# Designing an antibody Fv against a DUF2283 protein

The target is a bacterial DUF2283 domain-containing protein.

Target sequence: MRLEYFPDTDTLYIQLTDVRGADAQEVAEDVVLDFDDKGNVIGIEIEHASRRMNLRDLHVSALPQAV

Starting Fv, with its heavy chain (HC) and light chain (LC) each numbered sequentially: VH: QVQLQESGPGLVKPSETLSLTCTVSGGKLSTVPFLQGWIRQPPGKGLEWIGSIGYGGKTNYNPSLKSRVTISVDTSKNQFSLKMNSMTAADTAVYYCARLAIYRSSDYPDSEQAFIYYWGQGTLVTVSS VL: QSALTQPPSVSGAPGQRVAISCTGSSAYIRDGNLVHWYQQLPRTAPKLLIYGSNTRPSGVPDRFSGSQSGTSASLVITGLQPEDEADYFCQSYESSLGRVVFGTGTKVTVL

Predicted starting complex, target first:
Amino acid sequence: MRLEYFPDTDTLYIQLTDVRGADAQEVAEDVVLDFDDKGNVIGIEIEHASRRMNLRDLHVSALPQAV
Amino acid sequence: QVQLQESGPGLVKPSETLSLTCTVSGGKLSTVPFLQGWIRQPPGKGLEWIGSIGYGGKTNYNPSLKSRVTISVDTSKNQFSLKMNSMTAADTAVYYCARLAIYRSSDYPDSEQAFIYYWGQGTLVTVSS
Amino acid sequence: QSALTQPPSVSGAPGQRVAISCTGSSAYIRDGNLVHWYQQLPRTAPKLLIYGSNTRPSGVPDRFSGSQSGTSASLVITGLQPEDEADYFCQSYESSLGRVVFGTGTKVTVL
């Protein structure tokens, strides 16, 4: 799983898988899901991320390789 | 599912500007893990990348065409466009719009990859002499 | 310029195996810089065939496979079918300059 912030557009991106597709749907205000060609979610985009969350603070627990 | 459709004139006079539009349907155009691009193919020849536009309006162009090319996005219309100045007979080609995936694989997390996932149908542009 | 080189043509009989090479400098093909492949049937737009060196999207038959080693990539078609007669293009991405680079193209003829 890859987490990346894009400051130019204030967007947080979560890449869930290496499977690719080119479909994207806004499912709620500022929340876009990316899909493969079978309709599986492959990514999550959160727009206006700095207005919605504290980007300086990330807590991770109970992941198999938590760091 | 996202679909791409080119629109614009099929005939352009020498020295004039080509203007093409690509309409994106079935999904959102402006998203982070994608680029929008233009490719052309002269009749009976190979593929030539013209340029791409990404998140925040960031553009990259083929160096051989860069002085003549502008790619832009209109997110309100879910469209992106190509303008190419100073057209000549050598610019006669099928023009494709494209949607590219751009990503980093888990096997190579330091390497950005980009490839064309969806192609438009293509539109023939002939430059008359 | 043509940074990725392919043979101009390959041919085979139905049921045979054909392979298409794609070679370039380490700027375009290396471990971590992956090659993608497109099929272009006559008078149609190209279609994604293989991405990330060896991944088939949905709907691509498993007789198509890709591999990559060093500065070379290969597309292999096993069990060649008449409908595989098409042009095939490799592609890579130079990320520091944001450049998409296509191979010279290979025409596959089914005999």
């Amino acid at each position: 799983m890859r987490l990346e912030y894009f400051p130019d557009t204030d967007t947080l991106y979560i890449q869930l898988t290496d499977v690719r597709g080119a479909d994207a749907q806004e499912v709620a205000e500022d929340v876009v899901l990316d899909f493969d060609d079978k309709g599986n979610v492959i990514g999550i985009e959160i727009e206006h991320a700095s207005r919605r969350m504290n980007l300086r603070d990330l807590h991770v627990s109970a992941l198999p390789q938590a760091v | 599912q996202v679909q791409l459709q080119e629109s614009g004139p099929g005939l352009v006079k020498p020295s004039e500007t080509l203007s093409l539009t690509c309409t994106v349907s079935g999904g959102k155009l402006s998203t982070v893990p994608f680029l929008q691009g233009w490719i052309r193919q002269p009749p009976g020849k190979g593929l030539e990348w013209i340029g791409s536009i990404g998140y925040g309006g960031k553009t990259n162009y083929n160096p051989s065409l860069k002085s003549r090319v502008t790619i832009s996005v209109d997110t309100s219309k879910n469209q992106f466009s190509l303008k190419m100045n100073s057209m000549t007979a050598a610019d006669t080609a099928v023009y494709y719009c494209a949607r590219l995936a751009i990503y980093r694989s888990s096997d190579y997390p330091d390497s950005e990859q980009a490839f064309i996932y969806y192609w438009g149908q293509g539109t023939l542009v002939t430059v008359s002499s | 310029q043509s940074a990725l080189t392919q043979p101009p043509s390959v041919s085979g009989a139905p049921g045979q195996r054909v392979a298409i090479s794609c070679t370039g400098s380490s700027a375009y093909i290396r471990d971590g810089n992956l090659v993608h492949w497109y099929q272009q049937l006559p008078r149609t737009a190209p279609k994604l065939l293989i991405y990330g060196s060896n991944t088939r999207p949905s709907g691509v038959p498993d007789r198509f496979s890709g591999s990559q080693s060093g500065t070379s990539a290969s597309l292999v078609i096993t069990g060649l079918q008449p409908e595989d007669e098409a042009d095939y293009f490799c592609q890579s991405y130079e990320s520091s300059l944001g450049r998409v680079v296509f191979g010279t193209g290979t025409k596959v003829t089914v005999l």

All structures and outcomes here are computed rather than measured, with each effect drawn from a comparison of predicted interfaces.

## The HC loops and the LC edge

Round 1. Are HC G26F, V32L and Y117L predicted to give the target a stronger partner than the starting design?

Prediction: No, a far weaker one. In the starting CDR-H1, the backbone of HC G26 hydrogen-bonds to target Q25, and HC V32 sits against target F6, T11 and Y13. In CDR-H3, HC Y117 hydrogen-bonds to target D37. The variant cannot be placed reliably on the target, so its contacts offer no explanation. The starting Fv remains the working design.

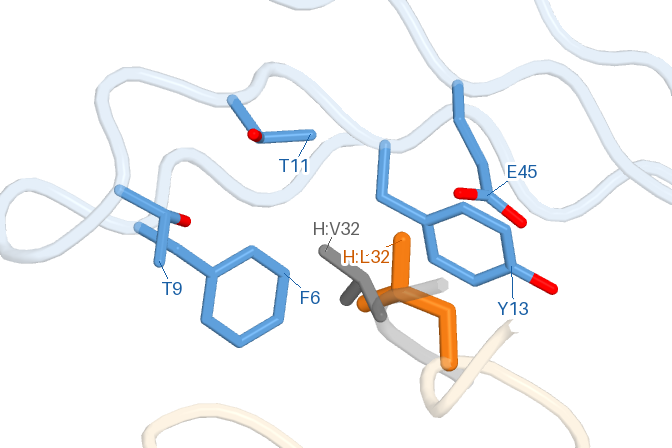
HC V32L, with the old side chain in gray, the new one in orange, and target F6, T11, Y13 and E45 in blue. Here and below, any dashes link polar atoms that lie close in one sampled model; only those that persist from model to model count as bonds in the text.

Round 2. Is the variant with HC S106I and F115W expected to bind the target worse?

Prediction: Yes, worse. In CDR-H3, HC I106 gives up serine's side-chain hydrogen bond to target D18, keeps the backbone bond, and reaches target M1, Q15 and T17. HC W115 rests on target R20, as phenylalanine did. Elsewhere, HC V2 loses its backbone bond to target D23 and HC P33 leaves target Y13, which may outweigh the added packing.

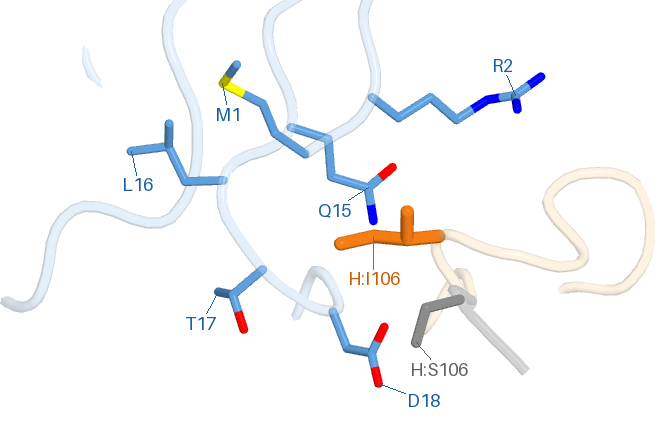
HC S106I beside target M1, Q15, T17 and D18.

Round 3. Suppose HC V32F and S106D are present. Does the Fv become a poorer predicted binder?

Prediction: Yes, a far poorer one. No dependable complex emerges. Phenylalanine may be too large for valine's place against target F6 and Y13, and aspartate may be repelled by target D18, but neither mutation is tested alone.

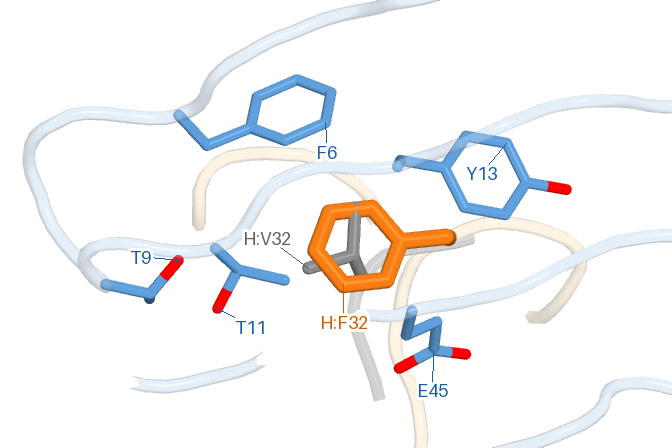
HC V32F beside target F6, T11, Y13 and E45.

Round 4. Do LC Y51H and S58T improve predicted binding?

Prediction: No, it stays about the same. Framework residue LC Y51 lies against target R20 and hydrogen-bonds to its backbone, whereas histidine makes no lasting contact. In CDR-L2, LC T58 keeps the backbone bond to target D37 and adds a side-chain bond and packing there. Gain and loss may cancel, and neither mutation is kept.

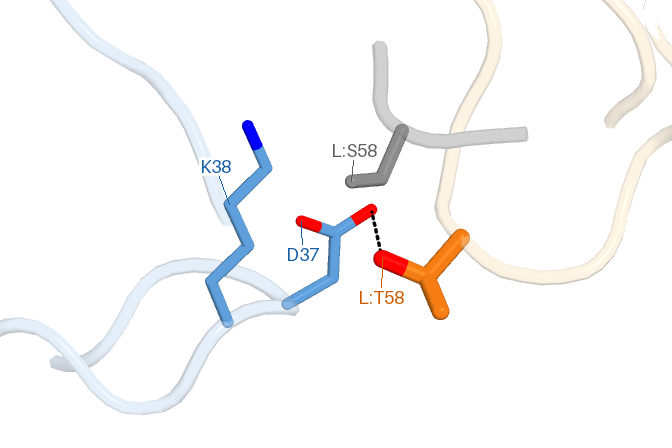
LC S58T beside target D37 and K38.

## CDR-H2 and its neighboring loops

Round 5. Are HC Y55K, S106I and Y118T expected to give the target a stronger partner?

Prediction: No, a much weaker one. The mutations remove the ring of HC Y55, in CDR-H2, from target F6 and T9, and that of HC Y118, in CDR-H3, from target A22 and D23. Losing both may be costly, but the modelled complex is too uncertain to tell.

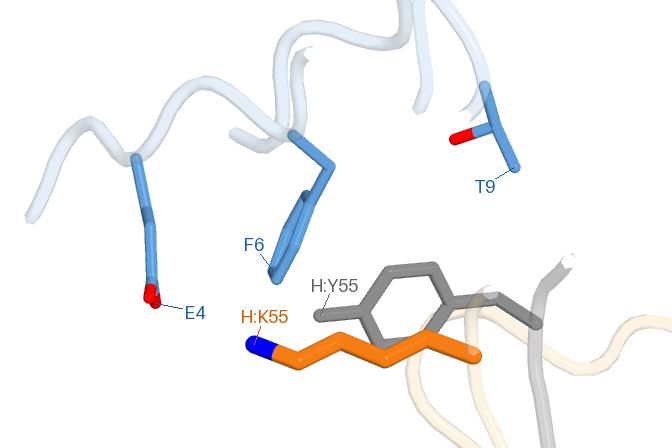
HC Y55K beside target E4, F6 and T9.

Round 6. Is the variant with HC Y103R and LC Y51Q predicted to bind worse?

Prediction: Yes, far worse. Both tyrosines, one in CDR-H3 and one in the LC framework, lie against target R20. The variant has no reliable placement. Aromatic rings suit arginine's flat, charged end, so removing them and bringing in another positive charge is a plausible cause.

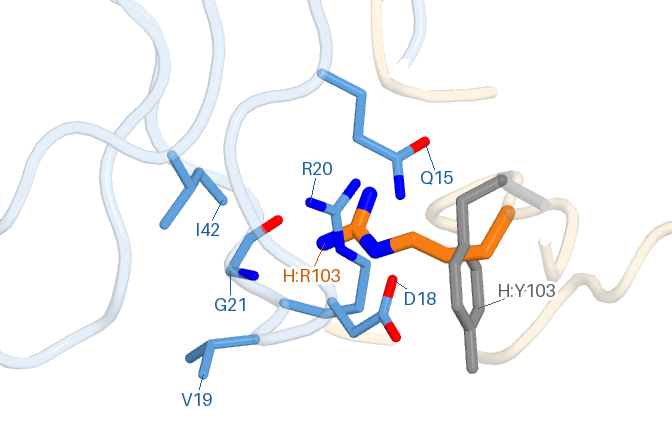
HC Y103R, laid onto the earlier design's pose, beside target Q15, D18 and R20.

Round 7. Suppose HC Y55K, G56S and Y117W are present. Does the Fv become a poorer predicted binder?

Prediction: No, a better one. HC K55 leaves target F6, lies along target T9 and T11, and forms a salt bridge with target E47. HC W117 still covers target R20, G21 and A22, and packs against target D37 in place of a hydrogen bond. HC S56, like the glycine before it, only grazes the target. Pairing lysine with an acidic strand may help, though the credit cannot be divided. All three mutations enter the working design.

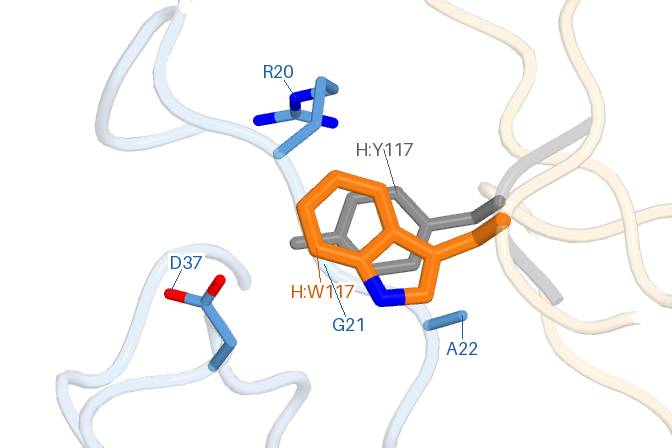
HC Y117W beside target R20, G21, A22 and D37.

Round 8. Do HC T31V and S106Y improve predicted binding?

Prediction: No, it becomes far worse. HC T31, in CDR-H1, sits against target A24 and E45, while HC S106 hydrogen-bonds to target D18. Losing threonine's hydroxyl near an acid or adding tyrosine's bulk could be responsible, but there is no trustworthy structure to check.

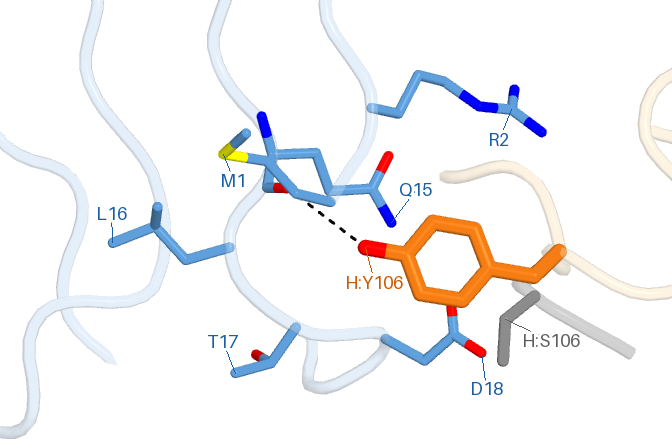
HC S106Y beside target M1, R2, Q15 and D18.

Round 9. Are HC K55S, R99F and Y103W predicted to give the target a stronger partner than the working design?

Prediction: No, a far weaker one. Serine cannot make the salt bridge from HC K55 to target E47, and phenylalanine cannot reproduce the hydrogen bond from HC R99, in CDR-H3, to the backbone of target A22. These are only likely causes, since the variant's position is unresolved.

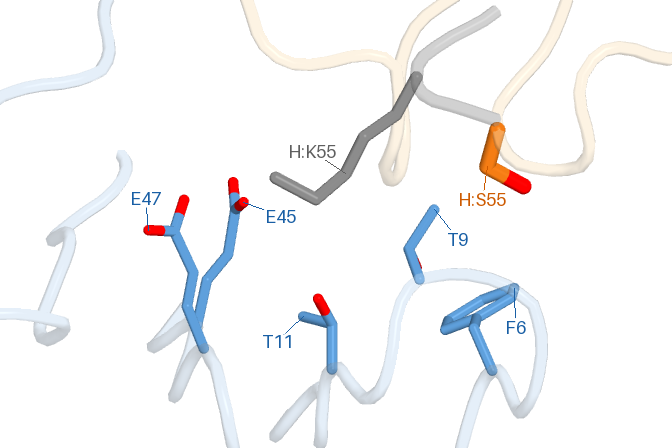
HC K55S beside target T9, T11, E45 and E47.

## CDR-H1 and CDR-H3 around target R20 to A24

Round 10. Is the variant with HC F34S, Y103W and Y118P expected to bind worse?

Prediction: Yes, worse. HC F34, in CDR-H1, covers target G21 to A24 and D34, whereas serine holds no stable contact. HC P118 loses tyrosine's hydrogen bond to target D23 and only brushes target A22. HC W103 stays on target R20 and bonds to the backbone of target D18, apparently too little to compensate.

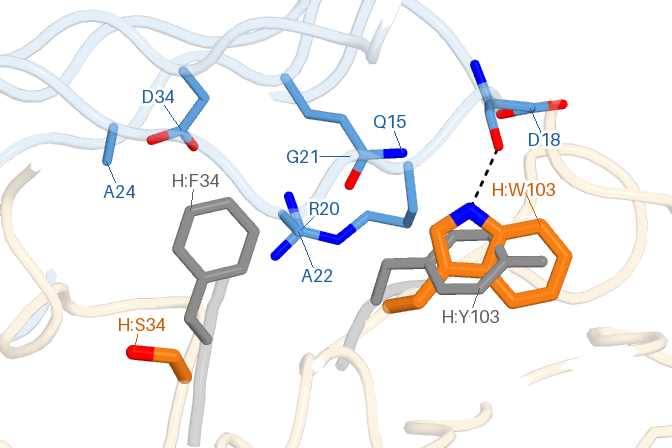
HC F34S and Y103W beside target D18, R20, A22 and D34.

Round 11. Suppose HC A101N and F115W are present. Does the Fv become a poorer predicted binder?

Prediction: Yes, a much poorer one. In CDR-H3, HC A101 only just reaches target G21, and HC F115 rests on target R20. Both replacements are larger and might crowd this target loop, although no convincing complex is available to show it.

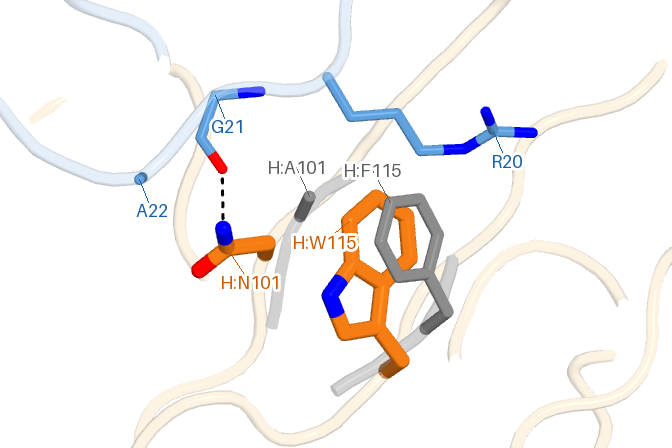
HC A101N and F115W beside target R20, G21 and A22.

Round 12. Do HC P33N and LC L34D improve predicted binding?

Prediction: No, it gets worse. HC P33 packs against target Y13 and D34, and asparagine hydrogen-bonds to both. However, HC V2 leaves target D23, and HC K28 loses its packing against target A24. Position 34 in the LC, part of CDR-L1, makes no lasting contact before or after. Proline's rigidity may be worth more to CDR-H1 than the new bonds.

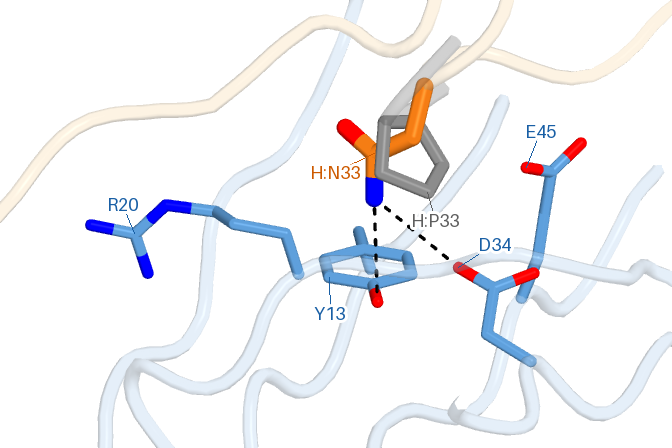
HC P33N beside target Y13, R20, D34 and E45.

Round 13. Are HC P33N and F115W expected to give the target a stronger partner?

Prediction: No, a weaker one. HC N33 again bonds to target Y13 and D34, while HC W115 keeps the contact with target R20. The same losses recur at HC V2 and K28, which points toward the shared HC P33N without isolating it.

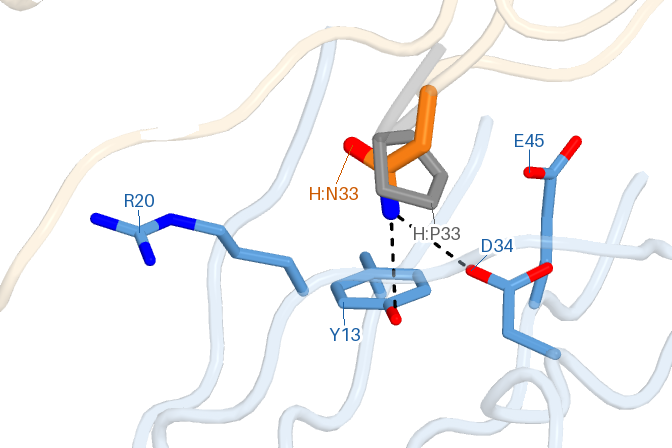
HC P33N with target Y13, R20, D34 and E45.

Round 14. Is the variant with HC F34W and R99L predicted to bind worse?

Prediction: Yes, far worse. Both original residues touch target A22. Leucine cannot supply arginine's hydrogen bond to that residue's backbone, and tryptophan may overfill the space. The new contacts are too uncertain to read.

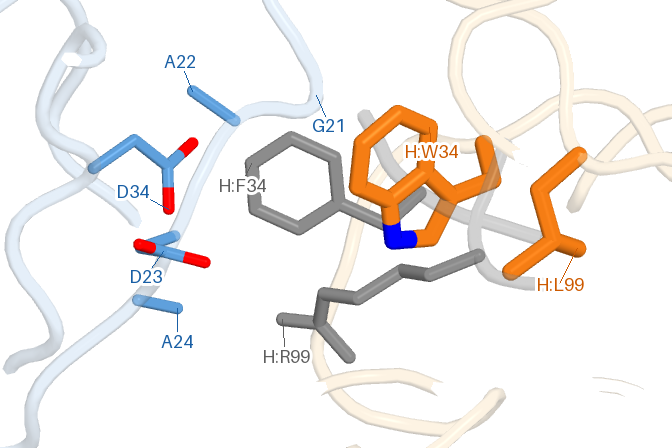
HC F34W and R99L beside target G21 to A24 and D34.

Round 15. Suppose HC F34W and S105R are present. Does the Fv become a poorer predicted binder?

Prediction: Yes, a far poorer one. Again there is no credible placement, this time with HC R99 intact. Because HC S105, in CDR-H3, only skims target D18, suspicion falls on tryptophan's bulk, although the new arginine may contribute.

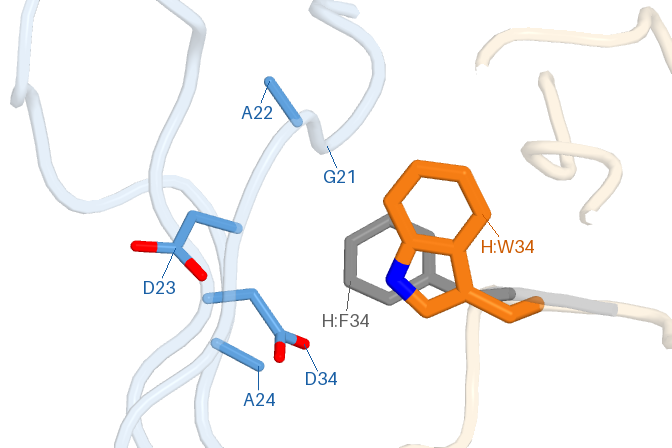
HC F34W beside target G21 to A24 and D34.

Round 16. Do HC G26N and F34V improve predicted binding?

Prediction: Yes, it goes up. HC N26 keeps the backbone bond to target Q25, and HC V34 retains only target A22 from phenylalanine's broad footprint. HC T31 gains a hydrogen bond to target D34, while HC K28 loses its salt bridge to target E47. The smaller side chain may let CDR-H1 settle differently, but the contacts do not clearly explain the gain. Both mutations join the working design.

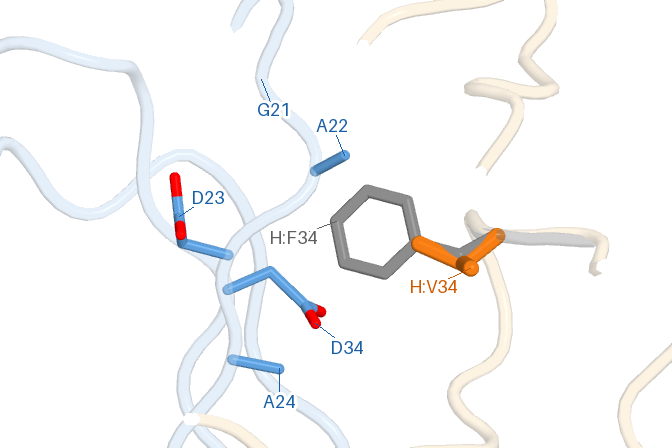
HC F34V beside target G21 to A24 and D34.

## CDR-H3 and the LC framework

Round 17. Are HC S106I and Q113D predicted to give the target a stronger partner than the working design?

Prediction: Yes, a stronger one. HC I106 trades serine's side-chain bond for packing against target M1, R2, Q15, T17 and D18, keeping the backbone bond. Neither glutamine nor aspartate at HC 113 stays in contact with the target. Salt bridges appear from HC K28, K55 and R104 to target E47, E45 and E4, respectively. HC S106I also features in the setbacks of rounds 2 and 5, so its value may depend on context, or HC D113 may help indirectly. Both mutations are carried forward.

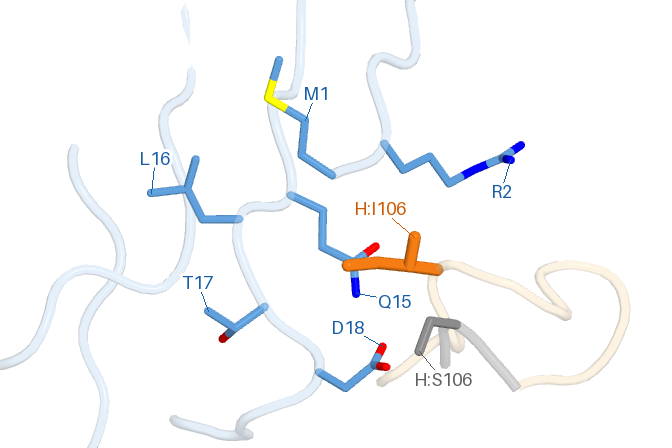
HC S106I beside target M1, R2, Q15, T17 and D18.

Round 18. Is the variant with HC Y118R and LC Y51E expected to bind worse?

Prediction: No, about equally. Each mutation swaps a tyrosine's contacts for a salt bridge, HC R118 with target D23 and LC E51 with target R20. Meanwhile, HC W117 shifts from target R20 toward D23 and D36, and HC K55 loses its bridge to target E45. The exchanges seem to balance, and the working design is unchanged.

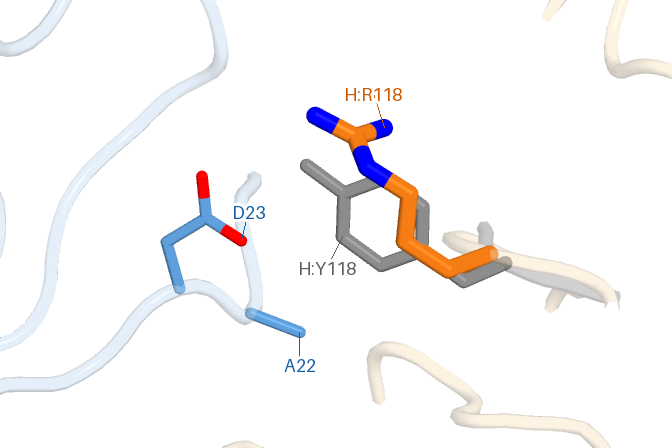
HC Y118R beside target A22 and D23.

## The whole interface

The best design comes from round 17 and carries HC G26N, F34V, Y55K, G56S, S106I, Q113D and Y117W. Its interface is confidently modelled, and it is predicted to bind far better than the starting Fv.

Final sequence: VH: QVQLQESGPGLVKPSETLSLTCTVSNGKLSTVPVLQGWIRQPPGKGLEWIGSIGKSGKTNYNPSLKSRVTISVDTSKNQFSLKMNSMTAADTAVYYCARLAIYRSIDYPDSEDAFIWYWGQGTLVTVSS VL: QSALTQPPSVSGAPGQRVAISCTGSSAYIRDGNLVHWYQQLPRTAPKLLIYGSNTRPSGVPDRFSGSQSGTSASLVITGLQPEDEADYFCQSYESSLGRVVFGTGTKVTVL

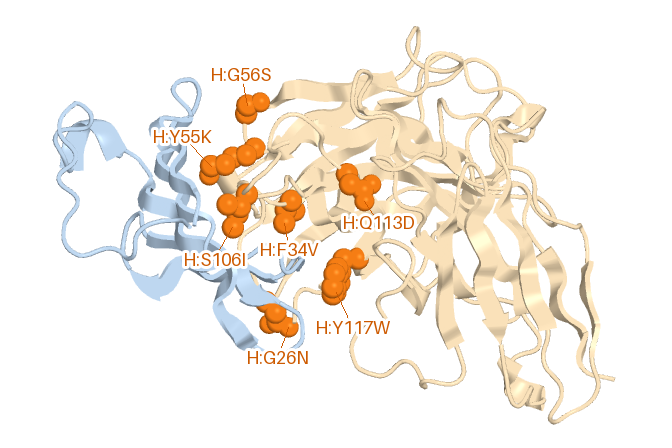
The final complex, with the target in pale blue, the binder in pale orange, and side chains that differ from the start as orange spheres.

The predictions favor a binder that covers target R20 to A24. Aromatic side chains at HC 103, 115 and 117 and LC 51 surround target R20, while HC R99 and K28 bond to the target's backbone and HC Y118 holds target D23. Complementary charges at HC 118 and LC 51 are tolerated together but bring no predicted gain.

Along the target's strands, the favored design places compact HC V32 and rigid HC P33 against target Y13, with positive side chains at HC 28, 55 and 104 facing the target's glutamates. It also has a small hydrophobic residue at HC 34 and isoleucine at HC 106, near the target's N-terminus.

The predictions disfavor combinations that enlarge HC 32 or 115, put asparagine at HC 33, put tryptophan or serine at HC 34, replace HC R99 with a hydrophobic residue, or bring like charges toward target D18 or R20. Because every round combines mutations, each preference at a single position remains an inference.